Side-chain swaps in a nanobody against a Menderavirus phage protein

Target, the Menderavirus phage protein: MFKISQDSLDELQYKVAIAIDEPDLQESYGVTEDDLLSFEHKLDRDQREFMMNEKEFQFTYGELSNSLDQNYDNWKLSGCTDSKKFYQKLKRTINDLEKYGEEHGYEKGE

Starting nanobody, numbered sequentially along the chain: QVQLVESGGGLVQPGRSLRLSCAASGYTRELYYVAWYRQAPGKQRELVASIVGKRRIEYADSVKGRFTISRDNGKNTVYLQMNSLKPEDTAVYYCNVYYDRYWGQGTQVTVSS

Folding the sequences together gives this model.
């Protein structure tokens, strides 16, 4: 079971919802629309524990890493303290994803 | 295809209020991420306010307490209520949905005597 904070889960749900409509993003992760719809349904249970296959892991790691960088920029460039707080939560989530990937023998992708 | 149209900008005196609106068309999913950014001449675009998902709302520290972001998913519209406006709020304000993907053309807000 991967355990996630509610704020990071909310972000992941947003990222999945966007990717369902973005074929170029799907191709970059090697996922189909059906893969993402299945993942969305798993996440819509609003449970902070779930299992990921390797495609779901690579998508989650990649998209939440992008969110981490953006929240750093919002904190540093826009002076947004709320973004600092979320950056710190995302950093913990990324660390936990790295452990989950190691436990399951998953590649992080590119 | 996807279009965002901002409105409600203008010239106002310090201490006054404005309400910005952003109508999204051609966007068929819920407005799960919505944000307002602003850019003053010669400066980088900066986050003003965002709503992510159902409950995560963020504000730049410089506007917290004065500005309120909201959305109406039934109308595919994002709002920014700007109270107690200051000259330093002068900028072009941009609506953003689907983080980094869809941007409006911007609406000018000028706060001056």
């Amino acid at each position: 079971m991967f355990k996630i904070s509610q704020d990071s889960l909310d972000e992941l749900q947003y990222k999945v919802a966007i990717a369902i409509d973005e074929p170029d993003l799907q191709e970059s992760y090697g996922v189909t629309e059906d893969d993402l719809l299945s993942f969305e349904h798993k996440l819509d249970r609003d449970q902070r524990e779930f299992m990921m296959n390797e495609k779901e892991f690579q998508f989650t790691y990649g998209e939440l890493s992008n969110s981490l960088d953006q929240n750093y920029d919002n904190w540093k460039l826009s002076g947004c303290t709320d973004s600092k707080k979320f950056y710190q939560k995302l950093k913990r989530t990324i660390n936990d994803l790295e452990k989950y990937g190691e436990e399951h023998g998953y590649e992080k992708g590119e | 295809q996807v279009q965002l149209v901002e409105s409600g900008g203008g010239l106002v005196q310090p201490g006054r209020s404005l309400r910005l609106s952003c109508a999204a068309s051609g966007y068929t999913r819920e407005l799960y991420y919505v944000a307002w950014y602003r850019q003053a001449p010669g400066k980088q675009r900066e986050l003003v306010a965002s709503i992510v998902g159902k409950r995560r709302i963020e504000y730049a520290d410089s506007v917290k307490g004065r500005f309120t972001i909201s959305r109406d998913n039934g109308k595919n519209t994002v709002y920014l209520q700007m109270n107690s406006l200051k000259p330093e709020d002068t900028a072009v304000y941009y609506c953003n949905v689907y983080y980094d993907r869809y941007w409006g053309q911007g609406t000018q807000v000028t706060v001056s005597s």

All structures and outcomes here come from computed predictions, not from measurements of binding.

1. Is Y33R/R55K/Y102H positive, negative or null for predicted affinity? In the starting binder, our first baseline, Y33 rests against target Y14, R55 forms a salt bridge with target D10, and Y102 hydrogen-bonds to target E22. Negative, most likely. The variant cannot be placed reliably on the target, so its contacts are unknown and no single swap can be blamed.

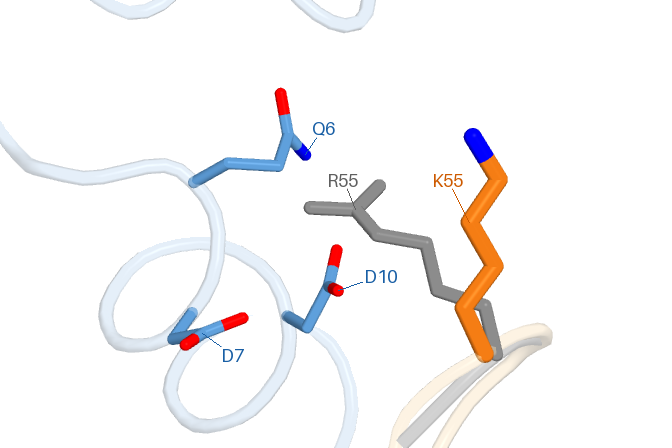
R55K laid onto the baseline pose near target Q6, D7 and D10, with the old side chain gray, the new one orange and target residues blue. Only one of the repeated predictions is pictured each time, with dashes for its possible hydrogen bonds; some don't hold up in repeat predictions, and the text doesn't count them.

2. Does V52Y/E58Y leave predicted binding unchanged? In CDR2, V52 grazes target E11 and Y14, while E58 lies against target D82 and hydrogen-bonds to S83. No, it goes down, and the baseline stays. No dependable pose emerges. Two bulky rings may crowd this surface, but that is a guess.

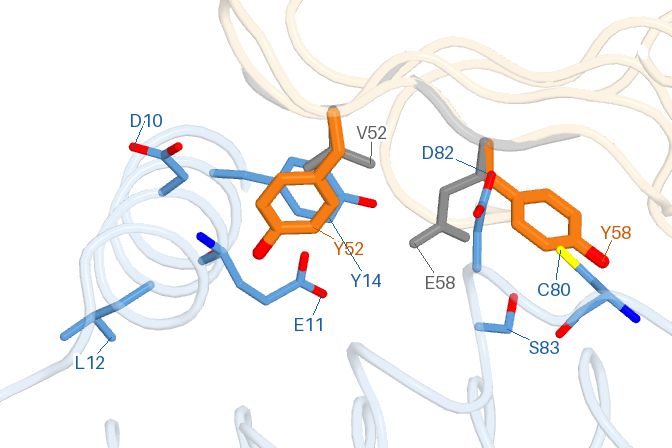
E58Y and V52Y laid onto the baseline pose, with target D10, E11, Y14, D82 and S83.

3. Which label fits the predicted effect of G53Q/V97Y/Y99P: beneficial, detrimental or neutral? G53 in CDR2 and V97 in CDR3 make no lasting contact, while Y99 touches target Y14 and Q70 and hydrogen-bonds to Y14 through its backbone. Beneficial, and this becomes the baseline. Q53 hydrogen-bonds to target Q13, Y97 meets target I18 and hydrogen-bonds to E22, and P99 keeps the Q70 contact. In CDR1, T28 gains a hydrogen bond to target D21, while R29 loses its salt bridge there and trades target A17 for I20. Putting two idle positions to use plausibly outweighs the losses.

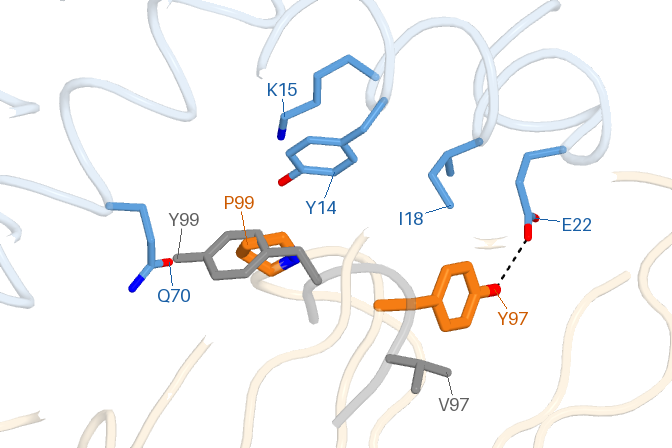
Y99P and V97Y with target Y14, K15, I18, E22 and Q70.

4. How does R29F rate as a change to predicted binding? Binder R29 lies along target I20 and D21 and forms a salt bridge with E40. Harmful, by a wide margin, so it is dropped. The modelled placement becomes uncertain. Phenylalanine cannot pair with a carboxylate, and this acidic patch probably favors a positive charge.

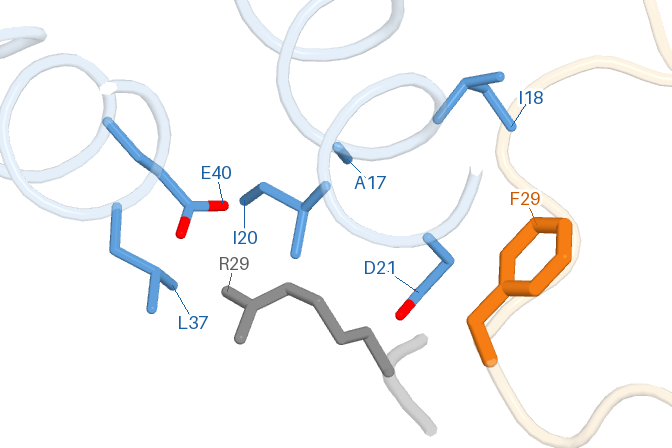
R29F with target A17, I20, D21, L37 and E40.

5. Is Y59F positive, negative or null for predicted affinity? Y59, in CDR2, hydrogen-bonds to target D82 through its backbone. Null, most likely, and the baseline keeps tyrosine. F59 makes the same bond, while some contacts elsewhere come and go. A backbone bond needs no side-chain hydroxyl, which probably explains the tolerance.

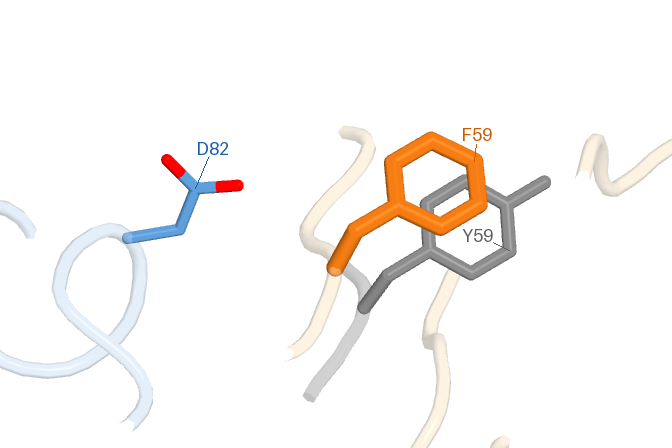
Y59F beside target D82.

6. Does V52L leave predicted binding unchanged? In the baseline, V52 sits against target D10 and Y14. No, it goes up sharply, and the variant becomes the baseline. L52 touches the same residues, and binder Y32 gains contact with target Q13. The contacts hardly explain so large a gain, though leucine may fill the space against the helix better than valine, without the bulk of the tyrosine in variant 2.

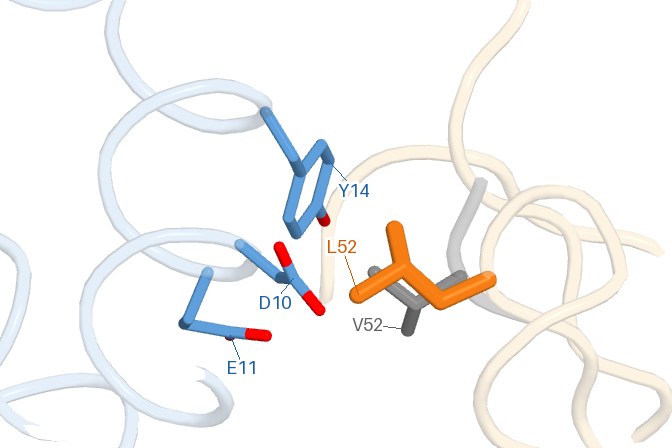
V52L with target D10, E11 and Y14.

7. Is Y32F/Y97W predicted to be beneficial, detrimental or neutral? Binder Y32 covers target Q13, Y14 and A17. Binder Y97 touches target I18 and hydrogen-bonds to E22 and, through its backbone, to Y14. Detrimental, so neither swap is kept. F32 retains only A17, and W97 loses the E22 bond. Both swaps remove a tyrosine hydroxyl, and either could account for the decline.

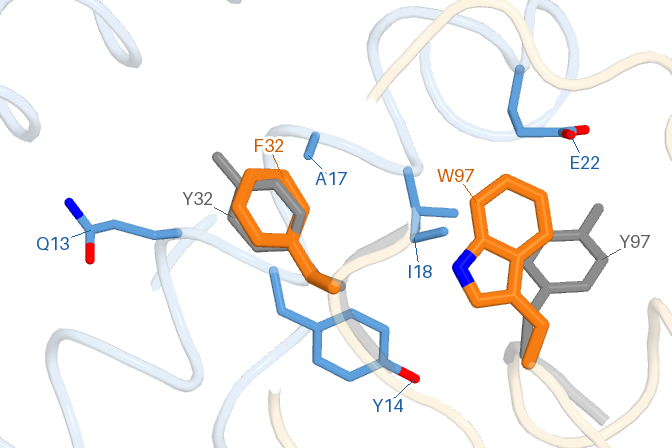
Y97W and Y32F with target Q13, Y14, A17, I18 and E22.

8. How does Y33F rate as a change to predicted binding? The ring of Y33, in CDR1, leans on target Y14. Harmful, most likely, and tyrosine stays. F33 still meets Y14, so the contacts do not explain the loss. The hydroxyl appears to matter here even without an evident partner on the target.

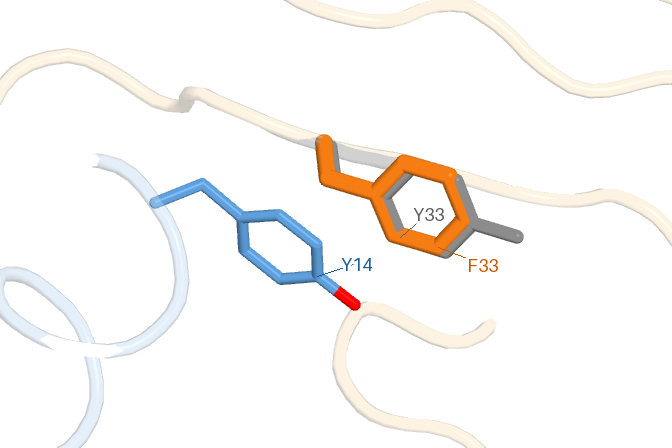
Y33F beside target Y14.

9. Is R29Y positive, negative or null for predicted affinity? Binder R29 still touches target I20 and D21 and pairs with E40. Strongly negative, so the baseline stands. Y29 hydrogen-bonds to target E40 and, through its backbone, to D21, while binder D61 loses a backbone bond to target G79. Taken with R29F, this suggests that a ring, even one donating a hydrogen bond, cannot replace arginine's charge and flexible reach.

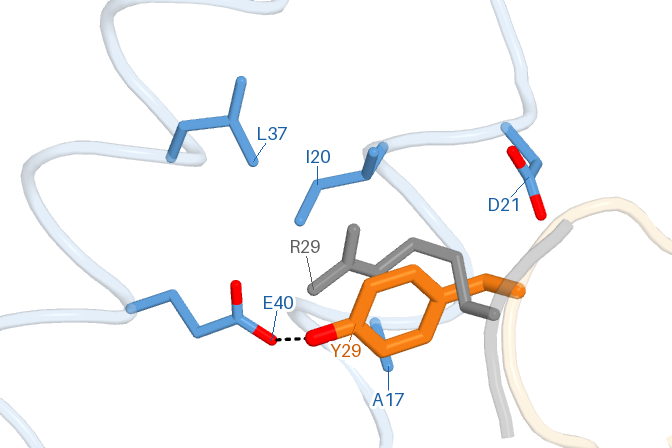
R29Y with target A17, I20, D21, L37 and E40.

10. Does R56I/E58Q leave predicted binding unchanged? In CDR2, R56 forms a salt bridge with target E11 and touches F86, while E58 contacts target D82 and hydrogen-bonds to S83. No, it goes up, giving a new baseline. I56 nestles against target D7, D10 and F86, and Q58 adds a hydrogen bond to target N71. Binder L52 and Q53 also gain contacts, with target E11 and D10 respectively. Snug packing may repay the lost salt bridge, and a neutral amide avoids repulsion from D82, but the two effects cannot be separated.

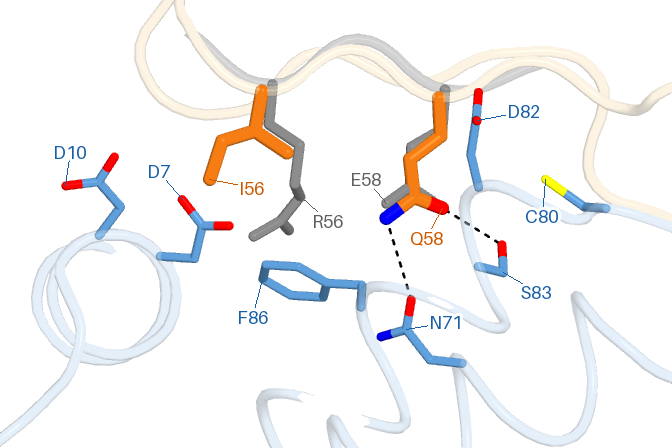
E58Q and R56I with target D7, D10, N71, D82, S83 and F86.

11. Which label fits the predicted effect of I56R/Q58E/D100P: beneficial, detrimental or neutral? I56 and Q58 hold the contacts just described, and D100 in CDR3 only brushes target N66 and Q70. Severely detrimental, and all three are discarded. No convincing complex is predicted. The first two swaps restore residues that did allow a pose, so the proline probably adds harm of its own, perhaps by constraining the loop next to binder P99.

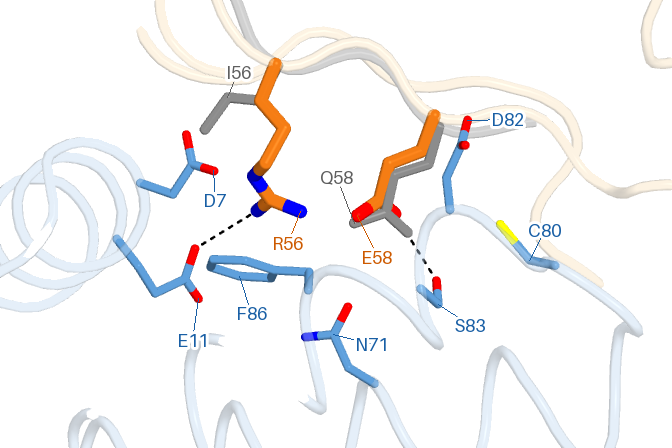
Q58E and I56R with target D7, E11, N71, D82, S83 and F86.

12. How does Y33H/R55V rate as a change to predicted binding? Binder Y33 rests on target Y14, and R55 now forms salt bridges with target D7 and D10. Very harmful, so the baseline is retained. H33 still touches Y14, but V55 makes no lasting contact. Binder Q53 lets go of target D10, and Y32 of target Q13. Losing charge pairing is a likely cause, although variant 8 shows that position 33 is sensitive too.

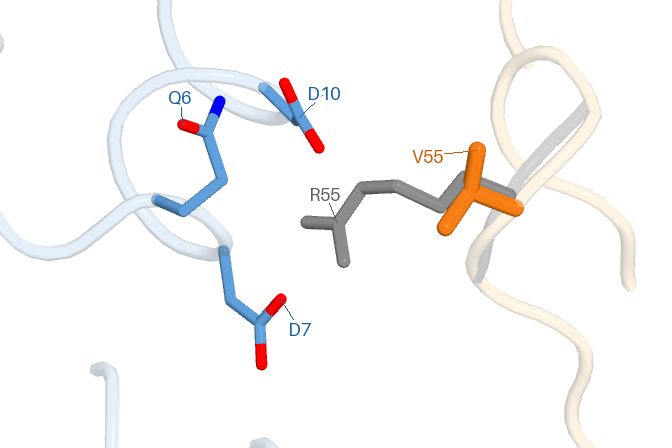
R55V with target Q6, D7 and D10.

13. Is Y59R/Y98S/Y102L positive, negative or null for predicted affinity? The backbone of binder Y59 bonds to target D82. In CDR3, Y98 lies against target K15 and L25 and hydrogen-bonds to E63, while Y102 touches and hydrogen-bonds to target E22. Strongly negative, and nothing carries forward. The binder's position becomes uncertain. Serine probably lacks the reach of Y98, and leucine has no side-chain hydrogen bond to offer, but each swap's share is unknown.

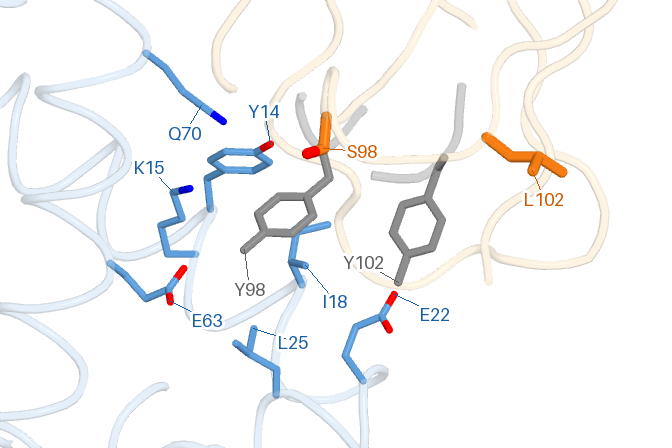
Y98S and Y102L with target K15, I18, E22, L25 and E63.

14. Does Q58R leave predicted binding unchanged? Binder Q58 hydrogen-bonds to target N71 and S83 and fits against D82 and S83. No, it falls steeply, and glutamine stays. Despite the nearby acidic D82, arginine yields no trustworthy pose. The site may have room for glutamine or glutamate but not for the larger arginine or tyrosine.

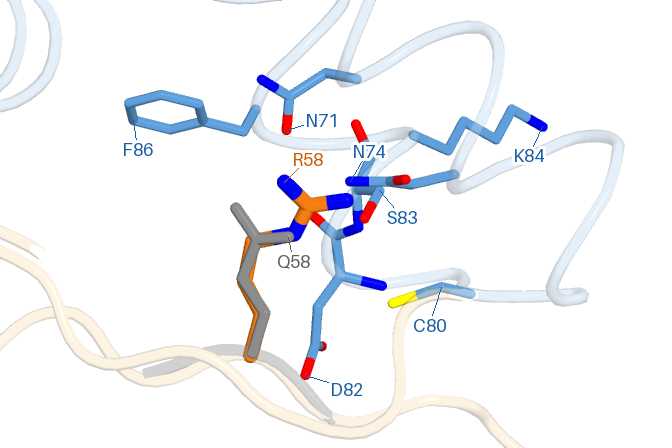
Q58R laid onto the baseline pose, with target N71, N74, D82, S83 and F86.

15. Is I56K/Y97N predicted to be beneficial, detrimental or neutral? Binder I56 sits against target D7, D10 and F86, while Y97 touches target I18 and bonds to Y14 through its backbone. Heavily detrimental, so the baseline holds. The prediction settles on no clear arrangement. Both swaps exchange hydrophobic surface for a polar group, which may undo the packing at F86, I18 or both.

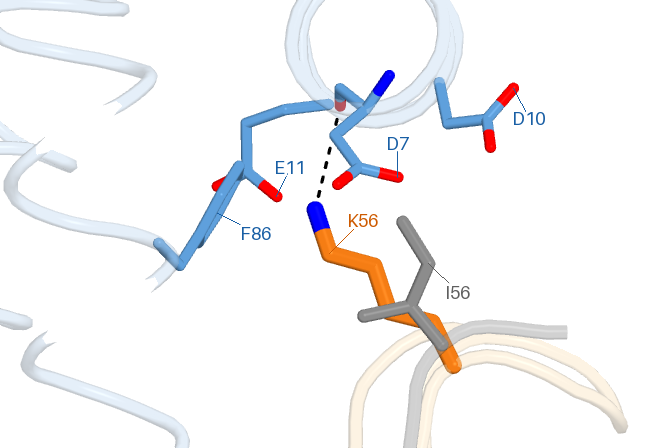
I56K with target D7, D10, E11 and F86.

16. How does R29V/R55Y/Y97F rate as a change to predicted binding? Binder R29 pairs with target E40 and touches I20 and D21, R55 pairs with target D7 and D10, and Y97 contacts target Y14 and I18. Very harmful, and the variant is set aside. V29 makes no lasting contact, binder T28 loses its bond to target D21, and Y55 lies against target R45 instead of the acids. F97 keeps the tyrosine's contacts, so the lost arginines are the likelier cause.

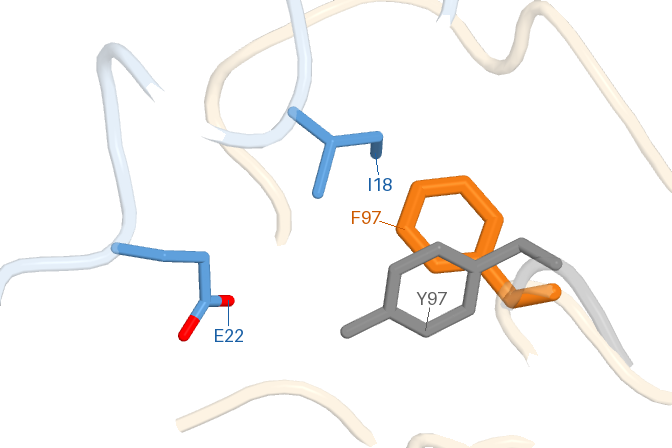
Y97F with target I18 and E22.

17. Is Q53G positive, negative or null for predicted affinity? Binder Q53 rests on target D10 and hydrogen-bonds to its backbone and to target Q13. Strongly negative, so glutamine remains. G53 makes no stable contact, binder R55 loses its salt bridge to target D10, and I56 parts from target F86. This lone reversal suggests that Q53 both grips the helix and steadies its CDR2 neighbors.

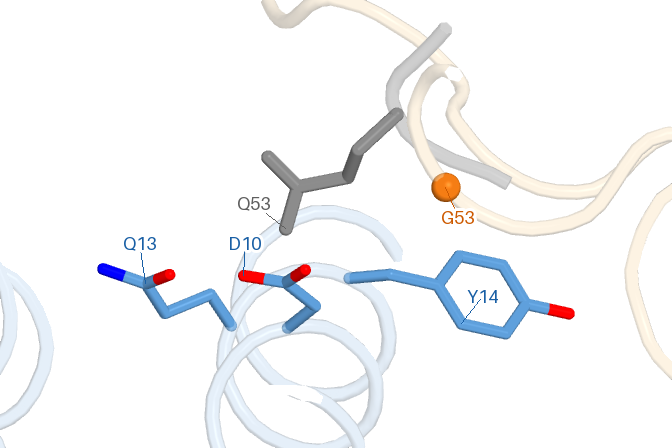
Q53G with target D10, Q13 and Y14.

18. Does Y98R leave predicted binding unchanged? Binder Y98 touches target K15 and L25 and hydrogen-bonds to E63. Yes, essentially, and the baseline keeps tyrosine. R98 instead lies against target I18 and forms a salt bridge with E22. One set of contacts apparently compensates for the other, an option the short serine of variant 13 probably lacks.

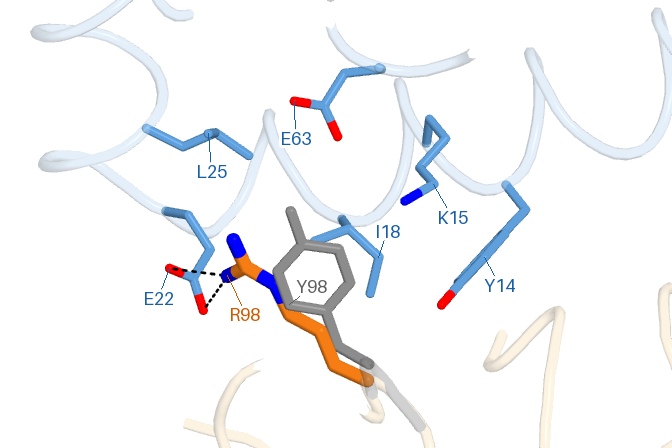
Y98R with target K15, I18, E22, L25 and E63.

The best design overall is variant 10, carrying V52L/G53Q/R56I/E58Q/V97Y/Y99P. It is predicted to bind far better than the start, and its interface is modelled with confidence.

Its sequence: QVQLVESGGGLVQPGRSLRLSCAASGYTRELYYVAWYRQAPGKQRELVASILQKRIIQYADSVKGRFTISRDNGKNTVYLQMNSLKPEDTAVYYCNYYPDRYWGQGTQVTVSS

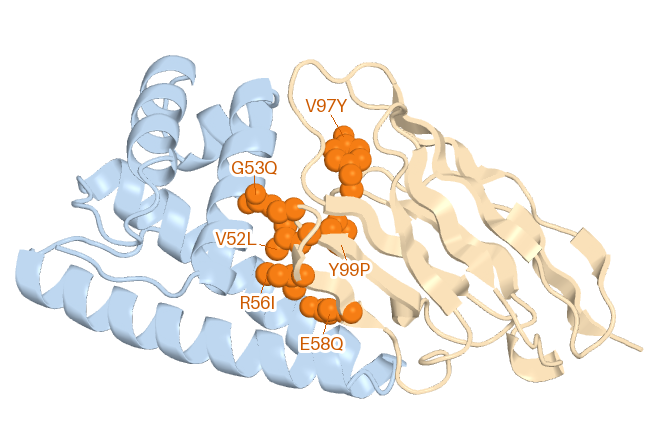
The final complex, with the target pale blue, the binder pale orange and the side chains that differ from the start as orange spheres.

The predictions favor a binder that combines well-placed positive charges with close packing along the target's acidic helix from D7 to D21. Binder position 29 wants arginine to reach target E40, and arginine at 55, facing target D7 and D10, looks valuable too, though it was never swapped alone. Leucine at 52 and glutamine at 53 have the clearest individual support, fitting against target D10, Q13 and Y14. Isoleucine at 56, by target F86, and glutamine at 58, by target N71 and S83, are favored as a pair.

Around target Y14 and I18, the models favor tyrosine at binder 33 and, less certainly, at 32 and 97. Position 98 accepts tyrosine or arginine, and 59, which bonds through its backbone, accepts tyrosine or phenylalanine. Binder framework residues Y37, E46, L47, D61 and K64 contact the target between Q70 and D82, but their preferences are untested.

The predictions argue against aromatic rings at binder 29, glycine at 53, phenylalanine at 33, large side chains at 58 and probably proline at 100. An acidic neighbor alone does not justify a positive charge: the side chain apparently has to fit as well.